Substitutions in an antibody Fv modelled against a 2Fe-2S ferredoxin-type domain

A cysteine in a glycine-rich loop, flanked by alanine and glycine, was the most distinctive residue of the site on the target, a 2Fe-2S ferredoxin-type domain-containing protein from the PVC group. Every structure was predicted, and every verdict on binding was computed from those structures rather than measured.

Target sequence: MATCKVTFLPANVTVEVDPDDLPQRSEGEPGSLLDIALHNAVEIQHACGGNGVCGTCMVFIEAGMENLSETTEDELDTLQRRPDNATNSRLACQAVVKGDVTVRVPE

Starting antibody: VH: QVQLVESGGGVVQPGRSLRLSCAASGFWEDLLLLHWVRQAPGKGLEWVALIFRFRPKTYYSDSVKGRFTISRDNSKNTLYLQLKSLRPDDTAVYYCVGFEPDEGGTFYDHWGQGTLVTVSS VL: DIQMTQSPSSLSASIGDRVTITCRASRHIGYSLNWYQHKPGRAPKLLIYEASNLRAGVPSRFSGSGSGTDFTFTISSLQPEDFATYYCQQQGRHGLAFGGGTKVDIK

A model of the two together, with the target as the first chain:
């Protein structure tokens, strides 16, 4: 049972998660970056409560994009309303972790 | 600007039904989250229900689950709340609330003026 | 799901006083907390969003701070129009959670 490492920057917090035993839901999709962050006291904005409609939980994936759930059309629509949207952007509330990932939380 | 106007409140006997309406003018398509919130006399604000503009998902507070139904008609720019099996403790002013995204990635909220529902025998 | 514990439930203050209201969430919610002013016969009015951001047109005497579970709302110098009930509000995935309210009355 290999765990995966989720690193949050700039806070520089690394959390080990078991993909087969994801943390209890807080906000966002179960096992999402937001869910993991809030369980580990990493602060990420989520003005819509983690429902993927507001874009305030947008983060930048610095490594391991392939280790996140696929981006849906709904997520893409929300991301493109952000002026700072980038090709490595994800909504933390929608991006479910499947392996090692490094995430930059916008300041 | 978005304006929200509630209607359909009134005095009804326990066990009866009402339908509340919330008509929107302005940018209906920009209201991504649509809520009902109520305030009973002498009490604080209480969330009632949520519907999304573009998803078929709804959520209800435990106090109304199974009795109230939130819905929308996007062609009429209107939010609805169907209140069934009304009880005296459902007596409240009912507000509709719409959340519009800000260009900066937050929300502007829009509240109606409220409509009074009184449930008494 | 989330319980918002607001205190005090009421207070009496004079014009010019500093007023402080607190709100505690039952679990970590990051910055996802708003502050509303509510006067009888009117709709609630958003003052502070995402814990500390002043909504446009709201006077600078209003402020908010905090993150995680503990949040504070402050009126630096109470004005006659500030006598109202104040609510903290969390936007959750499954709906809203309001604090019990703080009624600010004339001393």
């Amino acid at each position: 049972m290999a765990t995966c490492k989720v690193t949050f920057l700039p806070a520089n917090v690394t959390v080990e998660v078991d993909p087969d035993d994801l943390p209890q839901r807080s906000e966002g999709e179960p096992g999402s970056l937001l869910d993991i962050a809030l369980h580990n006291a990493v602060e990420i904005q989520h003005a819509c409560g983690g429902n993927g409609v507001c874009g305030t939980c947008m983060v930048f994936i610095e490594a391991g994009m392939e280790n996140l759930s696929e981006t849906t059309e709904d997520e893409l629509d929300t991301l493109q309303r952000r002026p700072d949207n980038a090709t490595n952007s994800r909504l933390a509330c929608q991006a479910v972790v499947k392996g090692d990932v490094t995430v930059r939380v916008p300041e | 600007q978005v304006q929200l106007v509630e209607s359909g409140g009134g005095v009804v006997q326990p066990g009866r039904s009402l339908r509340l309406s919330c008509a929107a003018s302005g940018f209906w398509e920009d209201l991504l989250l649509l809520h009902w919130v109520r305030q009973a006399p002498g009490k604080g604000l209480e969330w009632v229900a949520l519907i999304f503009r573009f998803r078929p998902k709804t959520y209800y507070s435990d106090s109304v689950k199974g009795r109230f139904t939130i819905s929308r008609d996007n062609s009429k720019n209107t939010l609805y709340l169907q209140l069934k099996s009304l009880r005296p403790d459902d007596t409240a002013v009912y507000y509709c609330v719409g959340f519009e995204p800000d260009e900066g990635g937050t929300f502007y909220d829009h509240w109606g003026q409220g409509t009074l529902v009184t449930v008494s025998s | 799901d989330i319980q918002m514990t607001q205190s005090p439930s009421s207070l009496s203050a004079s014009i010019g006083d500093r007023v402080t209201i607190t709100c505690r969430a039952s679990r970590h919610i990051g910055y996802s907390l708003n502050w509303y002013q509510h006067k009888p016969g009117r709709a609630p009015k958003l003052l502070i969003y995402e814990a500390s951001n002043l909504r446009a047109g709201v006077p600078s005497r209003f402020s908010g701070s905090g993150s995680g579970t503990d949040f504070t709302f402050t009126i630096s110098s109470l004005q006659p129009e500030d006598f109202a009930t104040y609510y903290c509000q969390q936007q959750g995935r499954h709906g809203l959670a309001f604090g019990g309210g703080t009624k600010v009355d004339i001393k």

Numbering is sequential along each chain. Antibody residues are marked heavy or light, and all others belong to the target. Each trial was built on and compared with the baseline, the best design up to that point.

The first trial put tyrosine in place of heavy Leu33, lysine in place of light Ser32 and threonine in place of light Arg93. The leucine had rested on Cys48 and Val53, and the serine on His46. The arginine, in CDR-L3, had formed a salt bridge with Glu29 and backbone hydrogen bonds to Glu27, Gly49 and Asn51. Engineered into the baseline, these substitutions greatly loosened predicted binding. No reliable complex emerged, and no single change could be blamed.

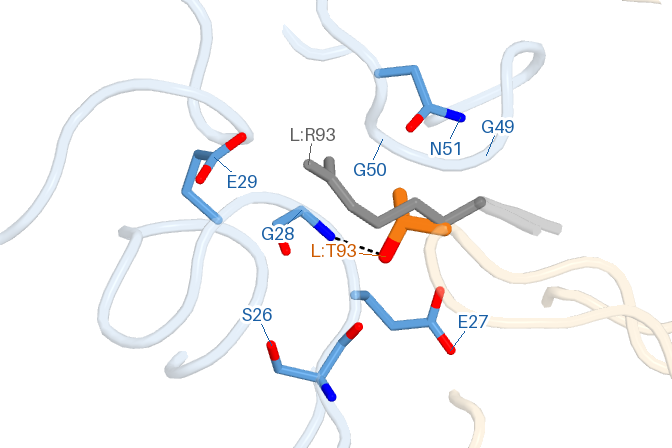
Threonine in place of light Arg93 near Glu27, Glu29 and Asn51, with the old side chain gray, the new one orange and target residues blue. In every panel, a dashed line is a polar contact in that particular model; the text goes by what most predictions agree on, which may be fewer bonds.

The second trial placed methionine at light Ile29 in CDR-L1, whose backbone had hydrogen-bonded to His46. Evaluation suggested better binding, and this became the baseline. Methionine only grazed His46, but light His28 gained a backbone hydrogen bond to Ser26 and light Arg93 settled against Glu29, so the benefit may have been indirect.

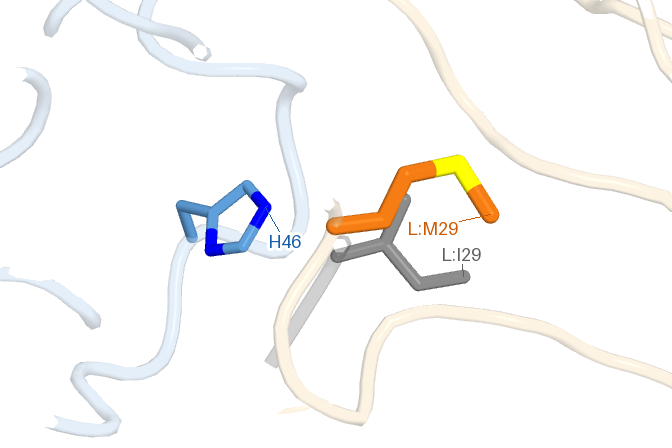
Methionine in place of light Ile29, beside His46.

In the third trial, glutamine replaced both heavy Arg55 and light Gly92, and aspartate replaced light Arg93. Heavy Arg55, in CDR-H2, had by then bridged to Asp74, hydrogen-bonded to Thr78 and leaned on Val53; the glycine had skimmed Cys48, Gly49 and Asn51. The modelled grip was severely loosened, with no dependable placement. Removing both arginines from acidic partners, and offering Glu29 a like charge, probably contributed.

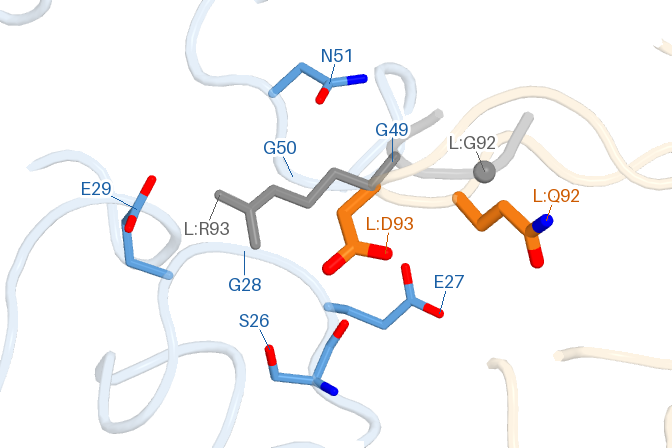
Aspartate in place of light Arg93 and glutamine in place of light Gly92, near Glu29, Gly49 and Asn51.

The fourth trial introduced aspartates at heavy Lys57 and heavy Gly104, which had brushed Asn51 and Gln45 respectively, and leucine at light Gln91, which had lain against Cys48. There was reason to expect weaker binding. Leucine kept Cys48 and added a backbone hydrogen bond to Gly49, but neither aspartate found a lasting partner. Extra negative charge may have suited this acidic site poorly.

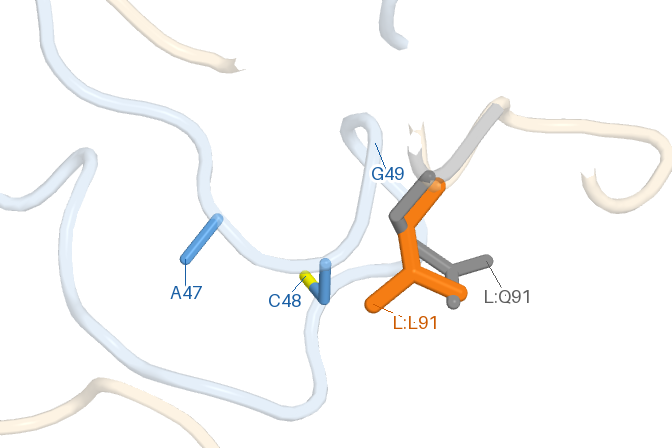
Leucine in place of light Gln91, with Ala47, Cys48 and Gly49.

The fifth trial combined aspartate in place of heavy Leu33, threonine in place of heavy Gly105 and tyrosine in place of light Arg93. These positions had respectively covered Cys48, skirted Gln45, Ala47 and Thr56, and paired with Glu29. The variant showed a large loss of predicted affinity. The antibody docked differently, with aspartate bridging to Arg81, threonine against Thr56 and Arg82, and tyrosine on Asn51 and Val53. These contacts apparently could not replace the original ones.

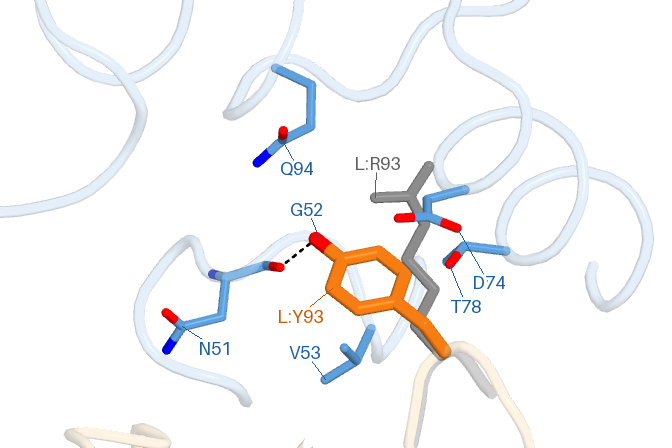
Tyrosine in place of light Arg93 near Asn51 and Val53, with the old antibody overlaid on the new pose.

The sixth trial placed tryptophan at heavy Leu32, which had grazed Val53 and Cys54, and methionine at heavy Arg55, the partner of Asp74. In the calculations, the pair appeared to compromise binding severely, leaving no trustworthy pose. Methionine cannot form a salt bridge, and tryptophan may have been too bulky.

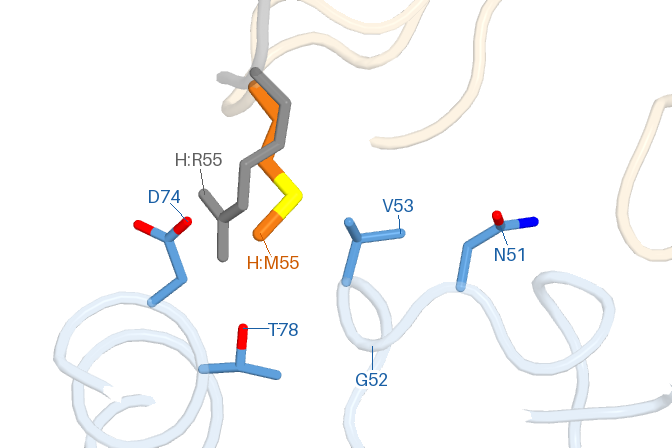
Methionine in place of heavy Arg55, near Val53, Asp74 and Thr78.

The seventh trial put arginines in place of heavy Tyr59, marginally in contact with Asn51, and heavy Phe107, which had covered Ala47, Cys48 and Cys54 from CDR-H3. Together they sharply loosened predicted binding, and the complex could not be modelled with confidence. Burying a charge against that largely nonpolar patch was one plausible cost.

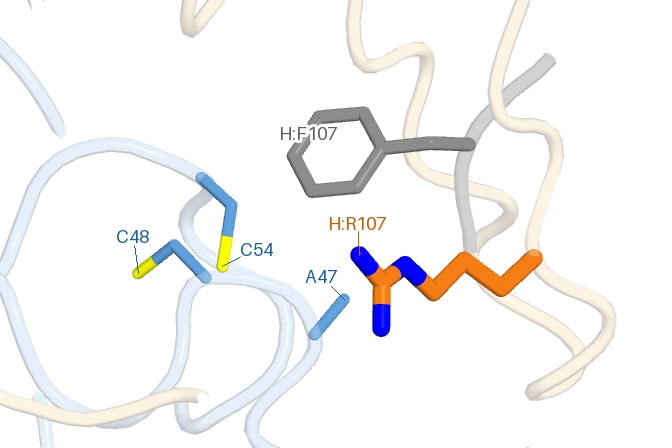
Arginine in place of heavy Phe107, with Ala47, Cys48 and Cys54.

The eighth trial again put leucine in place of light Gln91 beside Cys48, now with isoleucine in place of light His28, which had touched Leu38 and bonded through its backbone to Ser26. The calculation suggested poorer binding. Leucine again reached Gly49, but isoleucine made no stable contact, the pose moved, and heavy Leu33 left Cys48. That last loss accompanied both leucine variants, casting suspicion on the shared substitution.

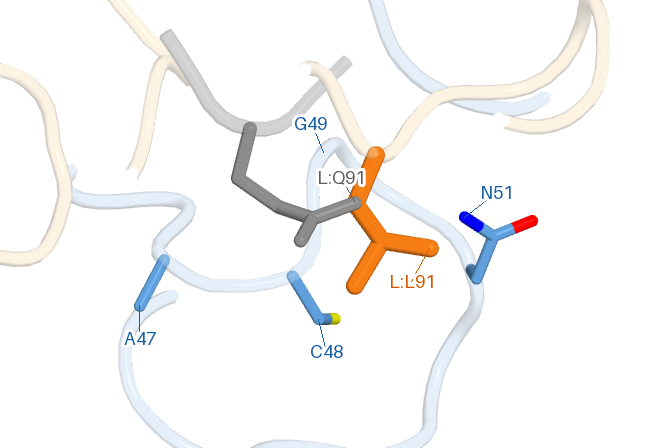
Leucine in place of light Gln91, with Cys48, Gly49 and Asn51.

In the ninth trial, the only change was glycine in place of heavy Arg55, which had engaged Val53, Asp74 and Thr78. The predicted grip was loosened. Glycine held none of these partners, and light Arg27 and light His28 also released Ser26. The arginine's reach and charge therefore seemed to help steady the whole interface.

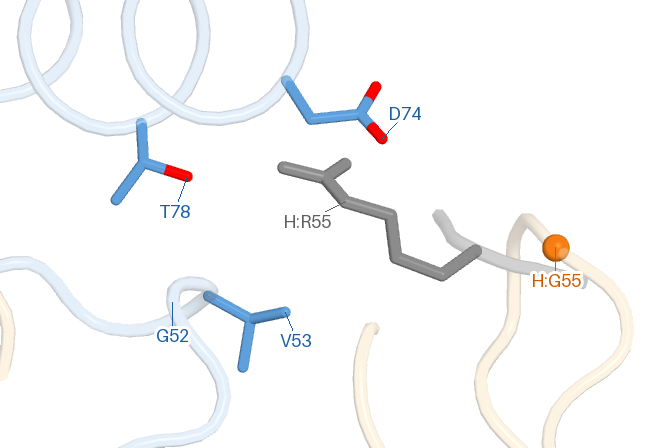
Glycine in place of heavy Arg55, near Val53, Asp74 and Thr78.

The tenth trial put isoleucine in place of heavy Leu32, tyrosine in place of heavy Leu33 and serine in place of heavy Gly105. Of these, only heavy Leu33, on Cys48, had made firm contact. Binding was expected to be weaker. The antibody shifted, tyrosine found no steady partner, the other new residues made only glancing contacts, and heavy Phe107 left Ala47 and Cys48. Disturbed packing around Cys48 was a likely cause.

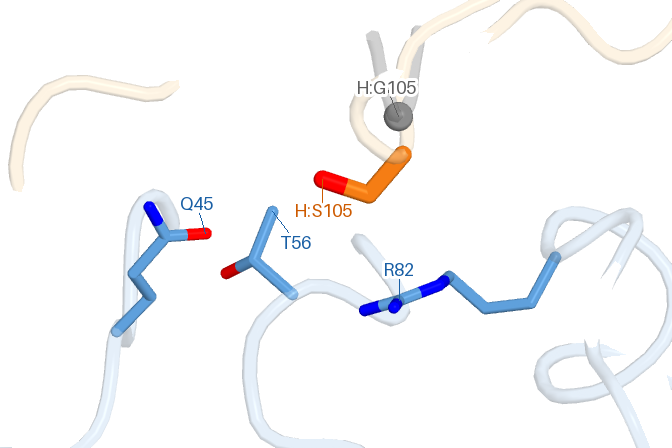
Serine in place of heavy Gly105 near Gln45, Thr56 and Arg82, with the old antibody overlaid on the new pose.

The eleventh trial tested lysine in place of light Arg27, which had hydrogen-bonded to the Ser26 backbone and formed a salt bridge with Glu27. Predicted affinity was roughly at parity, and the baseline stood. Lysine merely rested on Ser26, suggesting that those polar contacts contributed little.

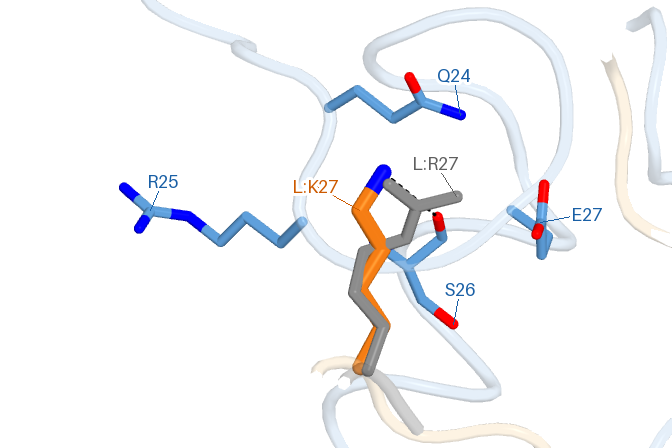
Lysine in place of light Arg27, beside Ser26 and Glu27.

The twelfth trial combined phenylalanine in place of heavy Gly104, tyrosine in place of heavy Phe107 and methionine in place of light Arg93. The old residues had brushed Gln45, covered Cys48 and its neighbours, and bridged to Glu29, respectively. The set appeared to compromise modelled binding badly, and no convincing pose resulted. Methionine offered length without charge, although the new aromatic groups may also have interfered.

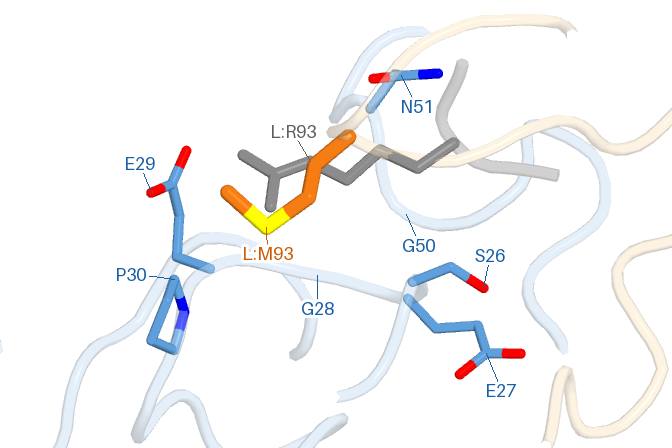
Methionine in place of light Arg93, near Gly28, Glu29 and Asn51.

The thirteenth trial put isoleucine in place of heavy Tyr59, at the edge of Asn51, and leucine in place of light Arg93, which had lain along Gly28 and Glu29. The pair greatly loosened predicted binding, with no well-defined complex. Since the tyrosine had contributed so little contact, the missing arginine was the likelier cause.

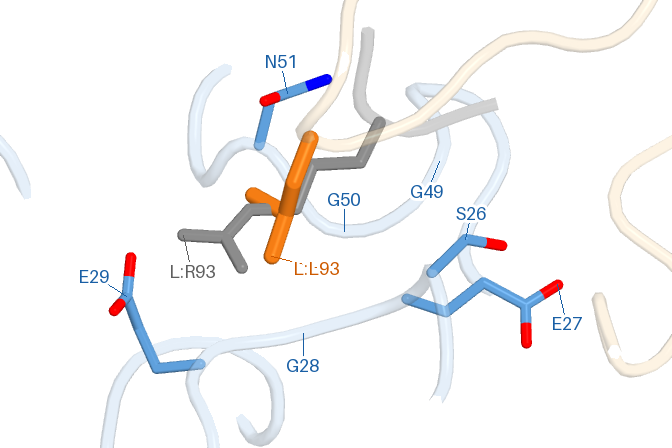
Leucine in place of light Arg93, near Gly28, Glu29 and Asn51.

The fourteenth trial placed lysine at light Tyr31 and asparagine at light Ser32, which had rested on Glu43 and His46 respectively. The models suggested better binding, and both substitutions entered the baseline. Asparagine hydrogen-bonded to the backbone and side chain of His46, while lysine stayed against Glu43. The longer amide and the complementary charge could each have helped.

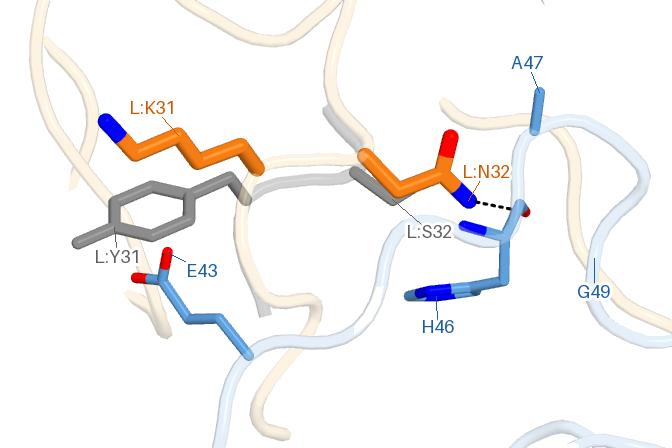
Lysine in place of light Tyr31 and asparagine in place of light Ser32, with Glu43 and His46.

In the fifteenth trial, valine replaced heavy Phe107, tryptophan replaced light Arg27 and serine replaced light Gly30. The phenylalanine had covered Ala47 and Cys48, the arginine had met Ser26 and Glu27, and the glycine had skimmed Leu38. The predicted grip stayed about as it was, and the baseline was retained. Valine scarcely reached Ala47, but heavy Phe99 took over that patch, perhaps compensating. Tryptophan spread across Arg25, Ser26 and His39, and serine met Glu43 as light Lys31 lost it.

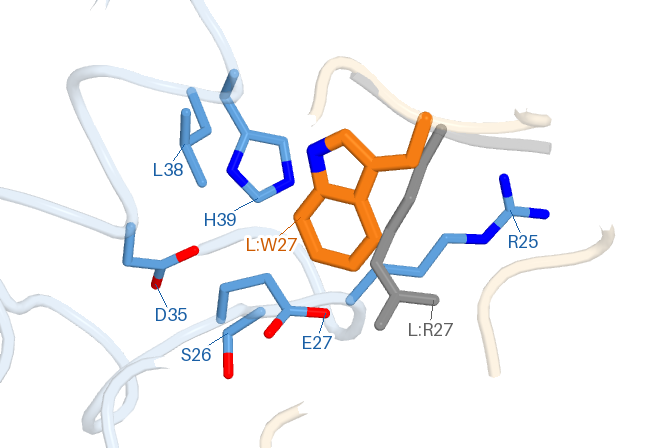
Tryptophan in place of light Arg27, with Arg25, Ser26 and His39.

The sixteenth trial put serine in place of heavy Gly104, leucine in place of heavy Phe107 and isoleucine back in place of light Met29. The glycine had no stable partner, the phenylalanine lay on Ala47 and Cys48, and the methionine grazed Leu38 and His46. Binding was expected to be stronger, and all three were carried forward. Leucine made no lasting contact and isoleucine only faint ones, but the backbones of heavy Ser104 and heavy Glu103 hydrogen-bonded to Gln45 and Arg82 respectively, and heavy Pro101 met Ala47. A better-seated CDR-H3 may have accounted for the gain.

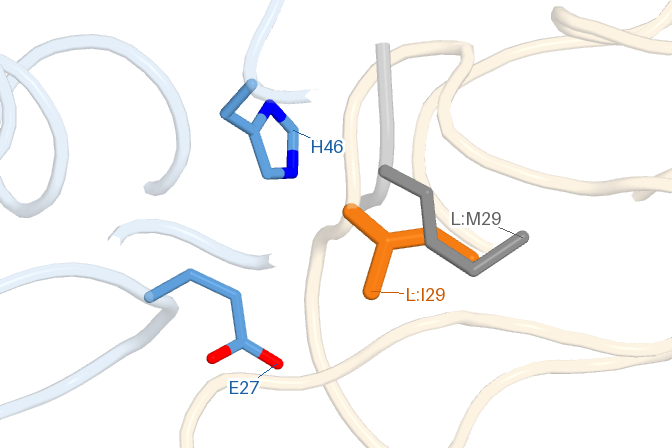
Isoleucine in place of light Met29, with Glu27 and His46.

The seventeenth trial tested leucine alone in place of light Gly30, which had only brushed Leu38. The variant showed a large loss of predicted affinity. Leucine pressed against Glu43 and His46, the pose shifted, and heavy Leu32, heavy Leu33 and heavy Arg55 lost their packing on Cys54, Cys48 and Val53 respectively. Because the earlier serine-bearing variant had been tolerated, bulk seemed the likely problem.

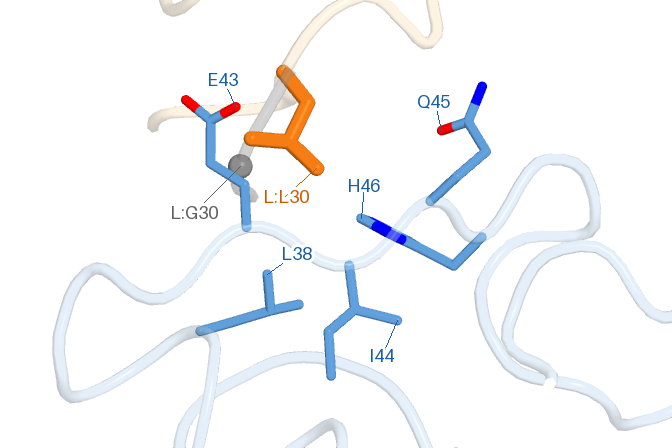
Leucine in place of light Gly30, with Leu38, Glu43 and His46.

The eighteenth trial put lysine in place of heavy Leu33, aspartate in place of light Arg27 and glutamate in place of light Arg93. The leucine had covered Cys48, and the arginines had paired with Glu27 and Glu29 respectively. The combination appeared to compromise predicted binding severely, yielding no credible pose. Repulsion from the target's glutamates and a charge beside Cys48 were both plausible causes.

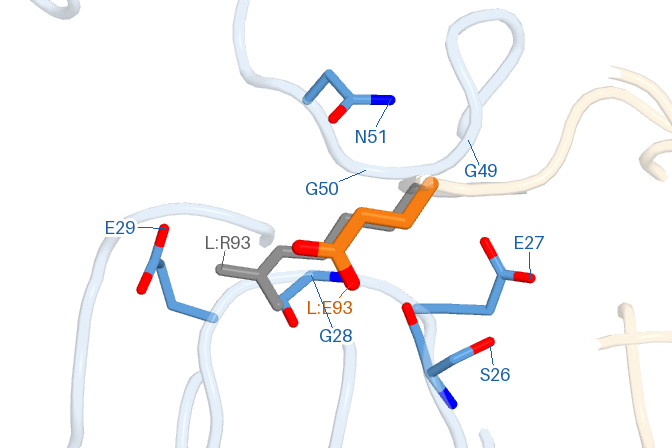
Glutamate in place of light Arg93, near Glu27, Glu29 and Asn51.

The best design overall came from the sixteenth trial. It differed from the start by heavy Ser104, heavy Leu107, light Lys31 and light Asn32, and was predicted to bind far better, through a confidently modelled interface.

Final antibody: VH: QVQLVESGGGVVQPGRSLRLSCAASGFWEDLLLLHWVRQAPGKGLEWVALIFRFRPKTYYSDSVKGRFTISRDNSKNTLYLQLKSLRPDDTAVYYCVGFEPDESGTLYDHWGQGTLVTVSS VL: DIQMTQSPSSLSASIGDRVTITCRASRHIGKNLNWYQHKPGRAPKLLIYEASNLRAGVPSRFSGSGSGTDFTFTISSLQPEDFATYYCQQQGRHGLAFGGGTKVDIK

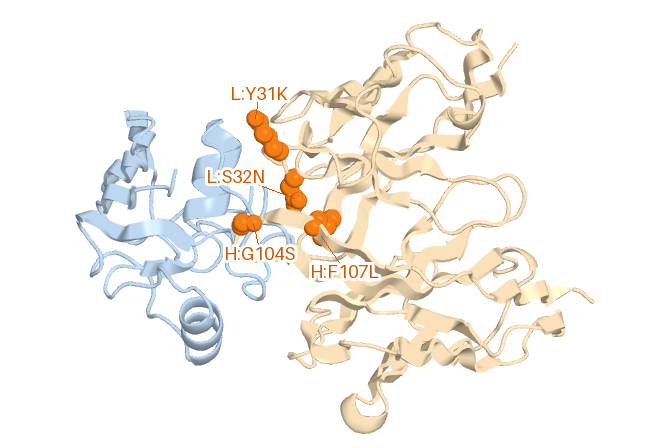
The final complex, with the target pale blue, the antibody pale orange and side chains differing from the start as orange spheres.

The predictions favored a nonpolar contact on Cys48 surrounded by positive charges facing the target's acidic residues. Light Arg93 paired with Glu29, and every variant lacking it fared far worse, although it was never replaced alone. Heavy Arg55 paired with Asp74, and its isolated removal was costly. Light Lys31 formed a salt bridge with Glu43 in the final model, beside a light Asn32 whose amide suited His46. Around the cysteines, the models favored leucines at heavy positions 32 and 33, with glutamine at light position 91, while heavy Phe52 covered Asn51 and Val53. Heavy position 107 accepted smaller aliphatic residues in combination with other changes, and light position 27 accommodated lysine or, in combination, tryptophan.

The predictions argued against bulk at light position 30 and against stripping the arginines that faced Glu29 and Asp74. Less certainly, since these changes came in groups, they also disfavored new acidic side chains and charged or aromatic replacements for heavy Leu33.